# Side-chain swaps in a nanobody against a PTS EIIBC component

The target was the PTS system N-acetylmuramic acid-specific EIIBC component from Enterobacteriaceae.

Target sequence, possibly a single domain: MDKTAALASDILRGIGGEQNILRLENCMTRVRVEVQDDSQLDIPRLKALPGVSGYVKQGEQHQLIVGPGKAAQVVDAMRVQIAAGGVKPDDAMARTKIRGESEV

Starting nanobody, numbered sequentially along the chain: QVQLQESGGGLVQAGGSLRLSCAKSGRTSHIFGSGWFRQAPGKEREFVAAIWKIGSSTNYADSVKGRFTILRDKGMNTAYLQMNSLEPEDTAVYYCAALTRITRSVDDFDFWGQGTQVTVSS

Here is the predicted structure of the unmutated complex.
């Protein structure tokens, strides 16, 4: 697993898994996330991740500083992992909601 | 780039049903939500229904709850709007929308179809 994919996976765990995400985006230097439940964020763990140089909360938005040109790569890796779906170790109920999305 | 094509619109009598379809093509692996909006003559476009990949959830406008159902085909990149108990007030151009942002917000849809007319006669 490359370093960007590993960081993306670690950030997903540290923010409470994909089920906790309301919005995920980036600017040049920061991964920006809004969440349903702030108490699921493990901020000390996130700040300790290799590649994360800081944390800021601005309004409802949690921001992880990852440096120039890196934020988009990390969010893209997170996008791929969210799109792959499935139960996260920290969010065992996420899979039971997939059946509510569709069926014809 | 995501391209959207609506179908299934038409004329129906009040109390009737229609199913709209939205075929999506292009970079469909980047789609995190599908939605339907509508615009009646002289009115602003309004939200109808959405289905989100994140959280596996749906949202409906109050005016259509219990009458309309949004669905999508797993793995076929098609979304549907089943419209039951149609009323003349449902007359509008219906637009399919796609969300490529990683959100669950009706305000964030970023790709749109050209619309399909639904006309409900009394």
């Amino acid at each position: 697993m490359d370093k960007t994919a590993a960081l993306a996976s670690d950030i997903l765990r540290g923010i409470g898994g994909e089920q906790n995400i309301l919005r995920l985006e980036n600017c040049m230097t920061r991964v920006r996330v809004e969440v349903q439940d702030d108490s699921q964020l493990d901020i000390p763990r996130l700040k300790a991740l290799p590649g994360v140089s800081g944390y800021v909360k601005q309004g409802e938005q949690h921001q992880l500083i990852v440096g120039p040109g890196k934020a988009a790569q990390v969010v893209d890796a997170m996008r791929v992992q969210i799109a792959a779906g499935g139960v996260k170790p920290d969010d065992a109920m996420a899979r039971t909601k997939i059946r509510g999305e569709s069926e014809v | 780039q995501v391209q959207l094509q609506e179908s299934g619109g038409g004329l129906v009598q009040a109390g009737g049903s229609l199913r709209l379809s939205c075929a999506k093509s292009g970079r469909t692996s980047h789609i995190f939500g599908s939605g339907w909006f509508r615009q009646a003559p002289g009115k602003e476009r309004e939200f109808v229904a959405a289905i989100w990949k994140i959280g596996s959830s749906t949202n409906y406008a109050d005016s259509v709850k219990g009458r309309f159902t949004i669905l999508r085909d797993k793995g076929m990149n098609t979304a549907y709007l089943q419209m039951n108990s149609l009323e003349p007030e449902d007359t509008a151009v219906y637009y399919c929308a796609a969300l490529t942002r990683i959100t669950r917000s009706v305000d964030d849809f970023d790709f749109w179809g050209q619309g399909t007319q639904v006309t409900v006669s009394s």

All structures were computed, so every effect on binding is a prediction rather than a measurement.

## F32H, G55S, T103R and R104Y

The first variant combined F32H in the binder's CDR1 loop, G55S in CDR2, and T103R and R104Y in CDR3, and was predicted to diminish binding. It moved a positive charge one place along CDR3, leaving an aromatic ring behind. Neither it nor the starting nanobody could be placed reliably on the target, so contacts offered no explanation. The start remained the working design.

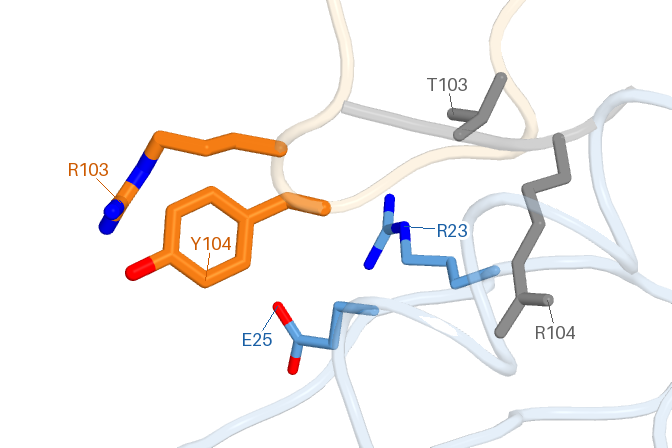
R104Y and T103R near target Arg23 and Glu25, with the old binder overlaid on the new pose, old side chains in gray, new ones in orange and target residues in blue. Each close-up shows one of several predicted models, with close polar atoms joined by dashes; some don't hold up in repeat predictions, and the text doesn't count them.

## F32H

Alone, F32H was also predicted to diminish binding. Histidine kept a flat ring in CDR1 but made it smaller and more polar. Lost hydrophobic surface may have mattered, although the binding geometry remained uncertain.

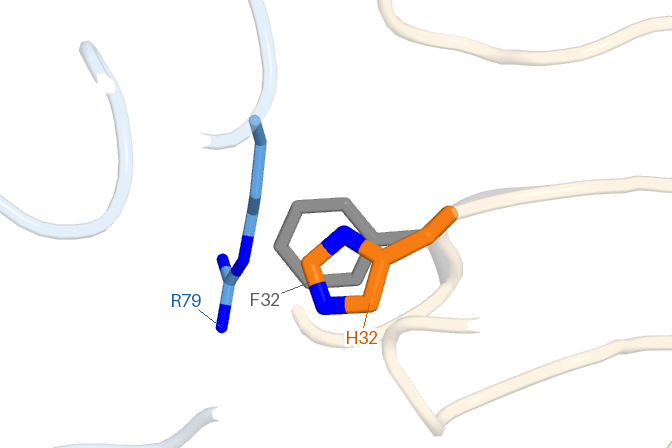
F32H near target Arg79, with the old binder overlaid on the new pose.

## S29D, K53W, G55P and S56R

Predicted binding diminished when S29D in CDR1 accompanied K53W, G55P and S56R in CDR2. These swaps redistributed charge, added a bulky indole and constrained the backbone with proline. Without a dependable model of the complex, none could be singled out.

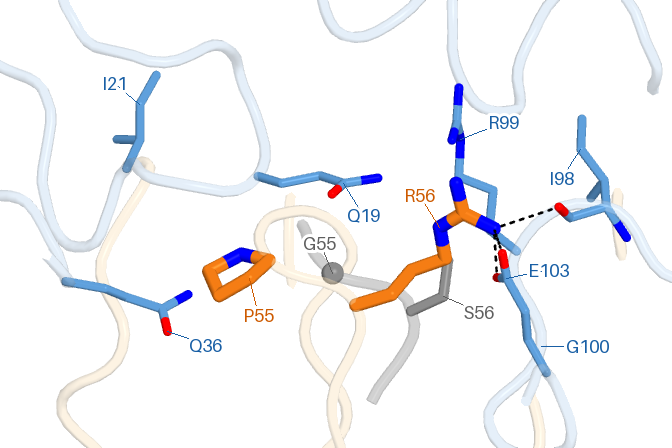
S56R and G55P with target residues including Gln19, Ile21, Gln36 and Glu103.

## I102L

The conservative CDR3 swap I102L was predicted to diminish binding. Leucine matched isoleucine in size but branched farther from the backbone. Shape may therefore have counted here, though no trustworthy contacts supported that inference.

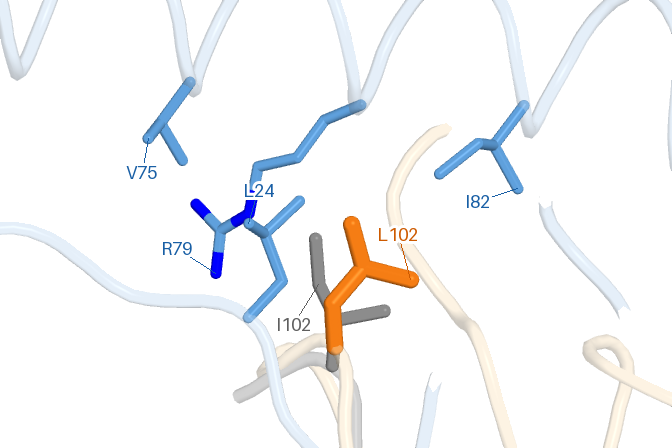
I102L with target Leu24, Val75, Arg79 and Ile82.

## D108Y

With D108Y in CDR3, computed binding diminished. A short, negatively charged side chain gave way to a large neutral phenol, which could form hydrogen bonds but no salt bridge. The binder's position stayed unresolved.

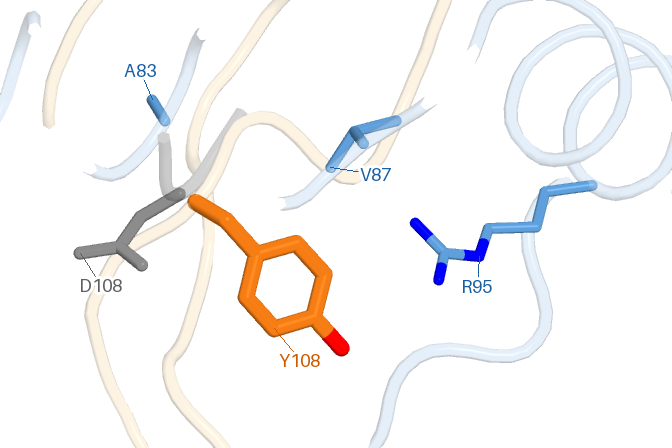
D108Y near target Ala83, Val87 and Arg95, with the old binder superimposed.

## F32V, I51F, K53Y and G55H

A variant carrying F32V in CDR1 and I51F, K53Y and G55H in CDR2 was predicted to diminish binding. It removed a ring from the first loop and added three to the second. The extra aromatic surface brought no well-defined complex, and the individual effects could not be separated.

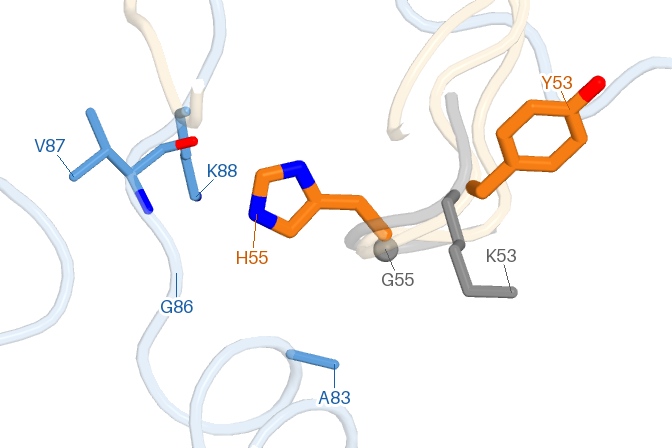
G55H and K53Y near target Ala83, Gly86, Val87 and Lys88, with the old binder superimposed.

## D108W

The swap D108W was expected to diminish binding. Like tyrosine before it, tryptophan replaced a CDR3 carboxylate with aromatic bulk. The two results suggested a preference for aspartate's charge or compactness, but the placements were too doubtful to say which.

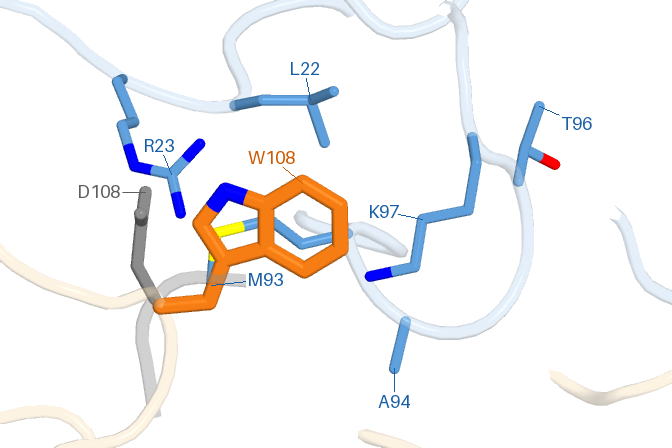
D108W near target Leu22, Arg23, Met93 and Lys97, with the old binder overlaid.

## F32K

Introducing a charge into CDR1 through F32K was predicted to diminish binding. No reliable interface emerged, but lysine, like histidine, was more polar than the phenylalanine it replaced, consistent with a role for the nonpolar ring.

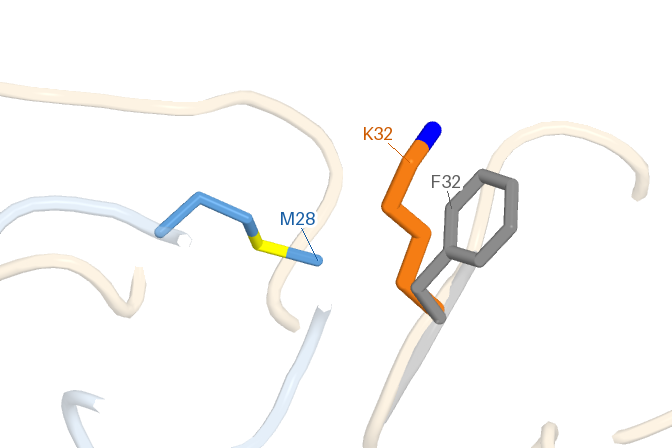
F32K near target Met28, with the old binder overlaid.

## G55S, I102L, R104P and D108N

Together, G55S in CDR2 and I102L, R104P and D108N in CDR3 diminished modelled binding. CDR3 lost two charges, and proline removed a backbone hydrogen-bond donor. I102L had already been unfavorable alone, but its share here was unknown, as was the binder's orientation.

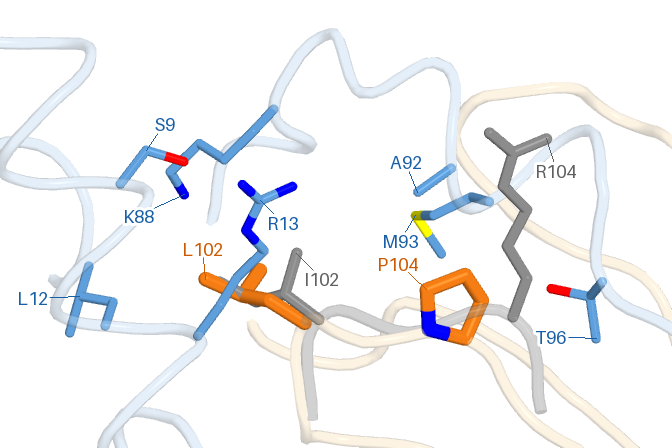
I102L and R104P near target Leu12, Arg13, Lys88 and Met93, with the old binder superimposed.

## G55S

Taken by itself, G55S was predicted to diminish binding. Glycine can adopt backbone angles that strain other residues, so even serine may have disturbed the CDR2 loop. That reading rested on general chemistry, because the contacts remained unsettled.

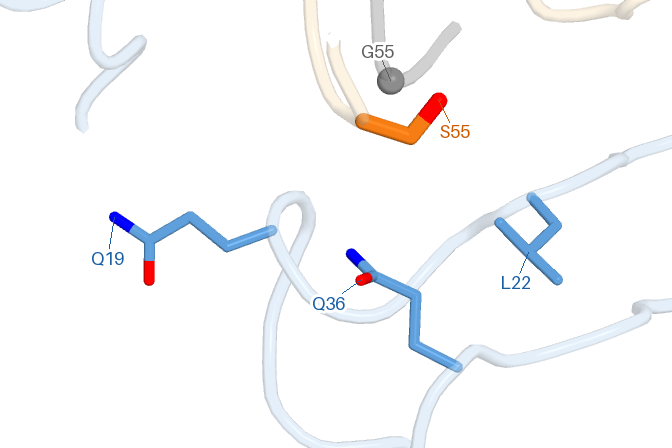
G55S with target Gln19, Leu22 and Gln36.

## I102S

Computed binding also diminished with I102S, which exchanged a branched hydrocarbon in CDR3 for a small hydroxyl-bearing side chain. The complex was again poorly defined. Alongside the leucine result, this suggested that both the bulk and the shape of isoleucine were useful.

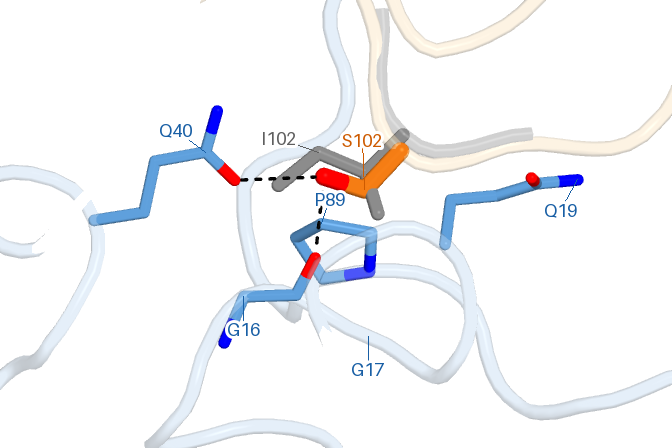
I102S near target Gly16, Gln19, Gln40 and Pro89, with the old binder overlaid.

## I51V, S56T, T103L and R104M

The combination of I51V and S56T in CDR2 with T103L and R104M in CDR3 was predicted to diminish binding. The CDR2 swaps were chemically mild, whereas CDR3 traded a hydroxyl and a guanidinium for nonpolar groups. This greasier loop found no convincing site, leaving the cause open.

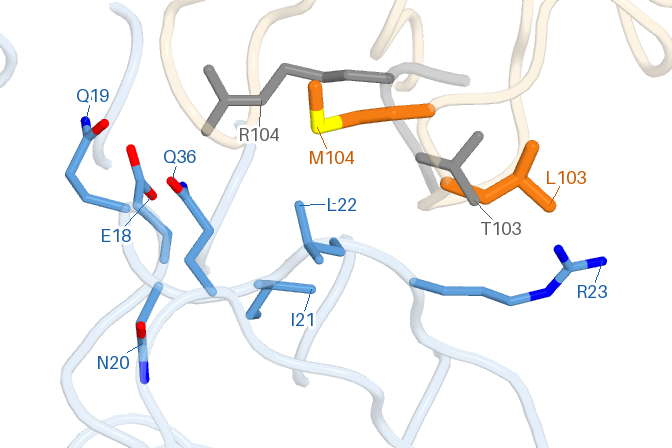
R104M and T103L with the target stretch from Glu18 to Arg23, plus Gln36.

## R104G

Removing a CDR3 side chain with R104G was predicted to diminish binding. The swap took away a positive charge and several hydrogen-bond donors, and probably loosened the loop. The uncertain model could not distinguish these effects, and the starting nanobody was still the working design.

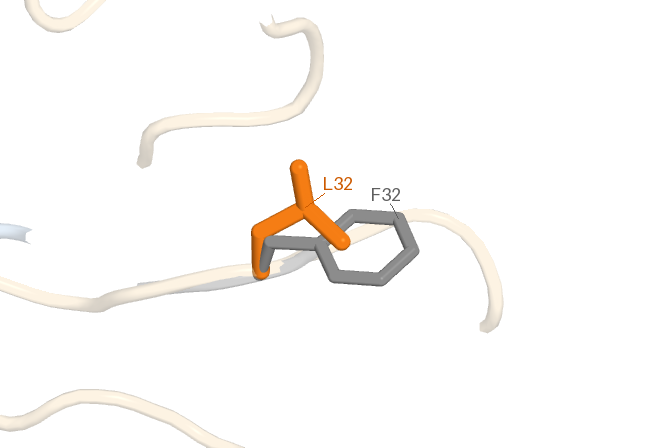
R104G was preceded by the variant F32L, shown here with the old binder overlaid and no target residue close enough to draw.

## F32L, compared with R104G

F32L, tried separately just before R104G, was likewise predicted to diminish binding. Leucine kept this CDR1 position nonpolar, so phenylalanine's size or flat shape may have mattered beyond its hydrophobicity. As with R104G, a smaller side chain left the binder without a dependable placement, and the swap was not kept.

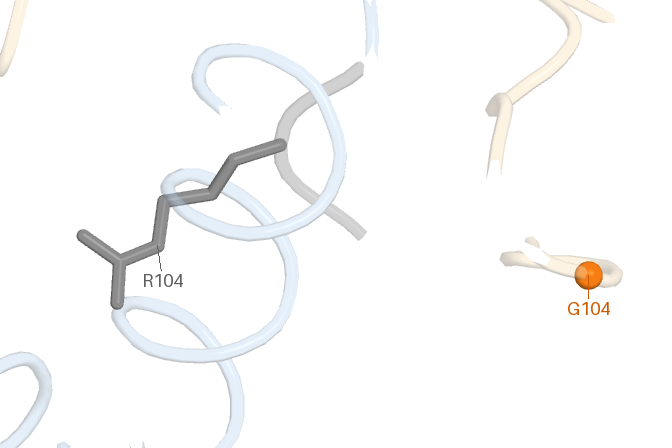
R104G with the old binder overlaid and no target residue close enough to draw.

## T103S

The CDR3 swap T103S was predicted to boost binding greatly, and the variant became the working design. Serine retained threonine's hydroxyl and lacked only its methyl group, yet the nanobody now settled into a well-defined position.

Binder Ser103 merely grazed target Leu22 and Arg23, so its own contacts did not explain the size of the gain. One possibility was that a smaller, unbranched residue let CDR3 lie against this target strand. That would fit the earlier arginine and leucine variants, although both carried other swaps.

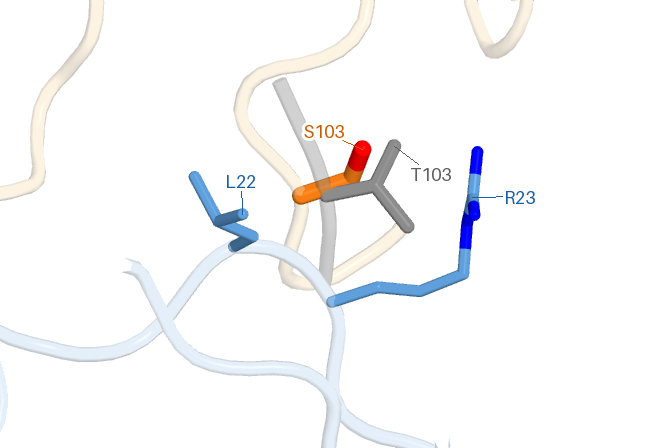
T103S with target Leu22 and Arg23.

## F32H, K53L, I102V and D108S

Adding F32H, K53L, I102V and D108S was predicted to diminish binding sharply. In the working design, Phe32 in CDR1 rested against target Arg79, Ile82 and Ala83, while Lys53 in CDR2 lay against target Ala83 and hydrogen-bonded to its backbone. In CDR3, Ile102 nestled against target Leu24 and Arg79 and paired its backbone with that of Leu24. Binder Asp108 formed a salt bridge with target Arg23.

After the swaps, the defined pose was lost. A more polar ring, a shorter hydrocarbon and the loss of two charged groups could all have contributed, but none was isolated.

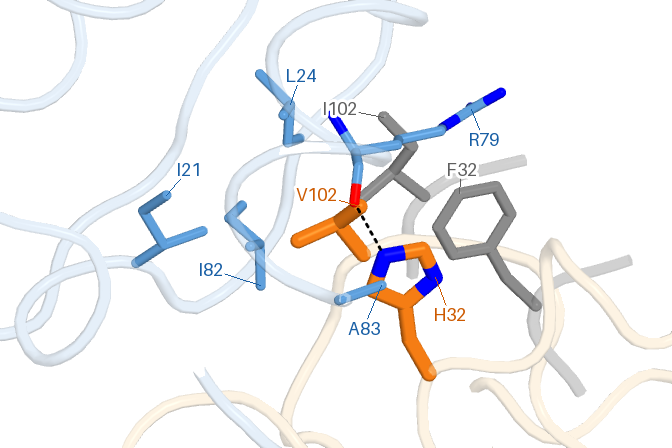
I102V and F32H with target Ile21, Leu24, Arg79, Ile82 and Ala83.

## G55P

Modelled binding diminished steeply with G55P. Binder Gly55 had only brushed target Gln19, yet with proline the nanobody could no longer be placed reliably. So light a contact hardly accounted for the loss. More plausibly, proline forced CDR2 out of a shape that glycine allowed, in keeping with the unfavorable serine and histidine variants.

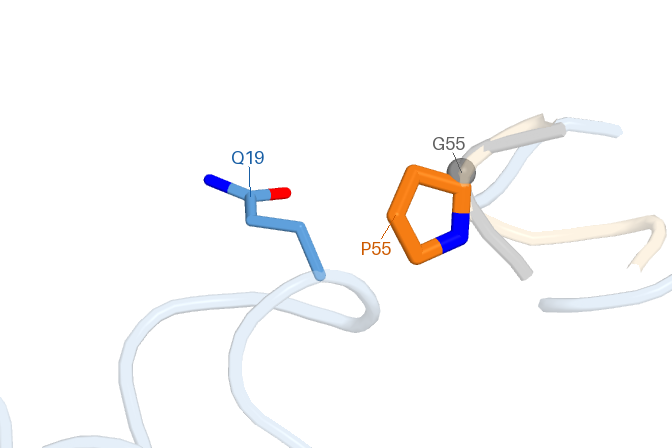
G55P with target Gln19.

## H30L

In CDR1, H30L was predicted to boost binding, and it joined T103S in the working design. Binder His30 had made only glancing contact with target Arg79. After the swap, the nanobody shifted and the backbone of Leu30 hydrogen-bonded to that arginine. Because the bond used the main chain, leucine probably helped indirectly, by changing how the loop sat against the target helix.

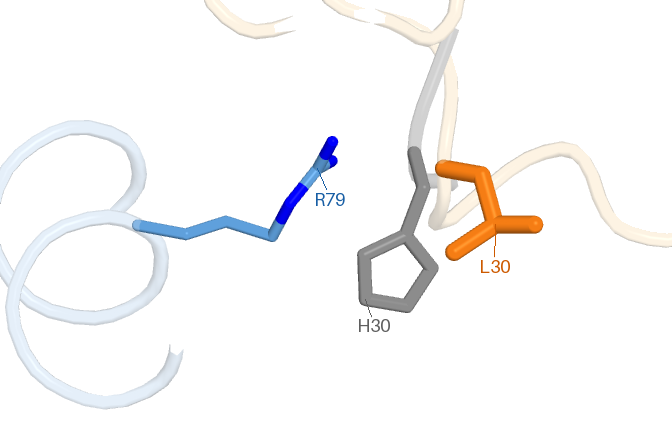
H30L with target Arg79.

## K53L, I54L, S56D and S105R

A variant joining K53L, I54L and S56D in CDR2 with S105R in CDR3 was predicted to boost binding, and all four swaps were kept. The pose shifted again. Binder Lys53 had leaned on target Ala83, whereas Leu53 only skimmed Glu18. Leu54 preserved isoleucine's packing against target Ile21 and also reached Ile82, extending a hydrophobic contact. Position 56 stayed peripheral, moving from target Asp90 toward Arg95, Ile98 and Arg99, where a negative charge may have suited the arginines.

Binder Ser105 had hydrogen-bonded to target Arg23. Arg105 instead lay against it, bringing like charges together, but also formed a salt bridge with target Glu34 that may have offset the repulsion. Elsewhere, binder Ser103 gained a hydrogen bond to the target's Leu22 backbone and packing against Arg23, and binder Arg104 gained a bond to the Glu18 backbone. Binder Phe32 lost its packing against Ala83. No single swap could be credited.

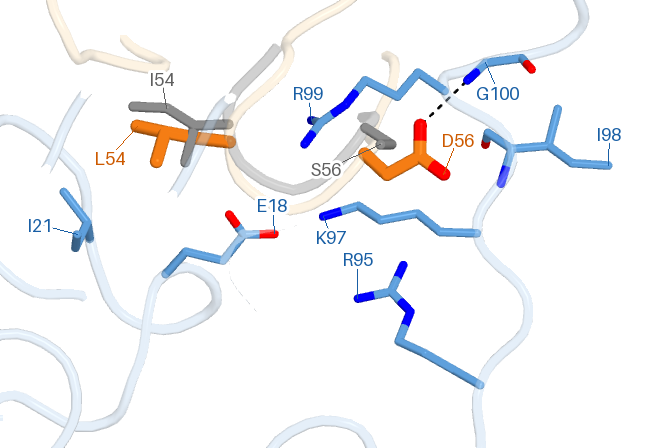
S56D and I54L with target residues including Glu18, Ile21, Arg95, Ile98 and Arg99.

## The design with H30L, K53L, I54L, S56D, T103S and S105R

The best design overall carried these six swaps, which together were predicted to boost binding greatly over the start, with a confidently modelled interface.

Final sequence: QVQLQESGGGLVQAGGSLRLSCAKSGRTSLIFGSGWFRQAPGKEREFVAAIWLLGDSTNYADSVKGRFTILRDKGMNTAYLQMNSLEPEDTAVYYCAALTRISRRVDDFDFWGQGTQVTVSS

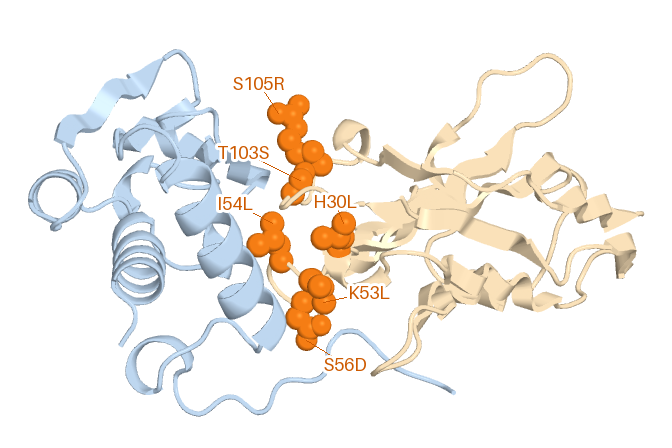
The whole complex, with the target in pale blue, the binder in pale orange and side chains that differ from the start as orange spheres.

## What the predictions favored

The predictions favored a CDR3 fitted against the target strand from Leu22 to Leu24. Binder Ile102 supplied hydrophobic packing and a backbone bond to Leu24, beside a small, hydrogen-bonding serine at 103. Binder Arg104 paired its backbone with Leu22, while its side chain bonded to the backbones of target Glu18, Gln19 and Ile21. Complementary charges completed the loop, with binder Arg105 meeting Glu34 and binder Asp108 meeting Arg23.

On the neighboring helix, the models favored phenylalanine at binder position 32 against target Arg79 and Ile82, with the backbones of binder Leu30 and Thr100 bonding to Arg79. In CDR2 they favored an aliphatic residue at 54, spanning target Ile21 and Ile82, and glycine at 55.

The swaps to avoid, by these predictions, were those that replaced the binder's Phe32 or Gly55, reshaped Ile102, stripped Arg104 of its side chain or put an aromatic ring in place of Asp108. At position 103, even threonine's extra methyl group was strongly disfavored.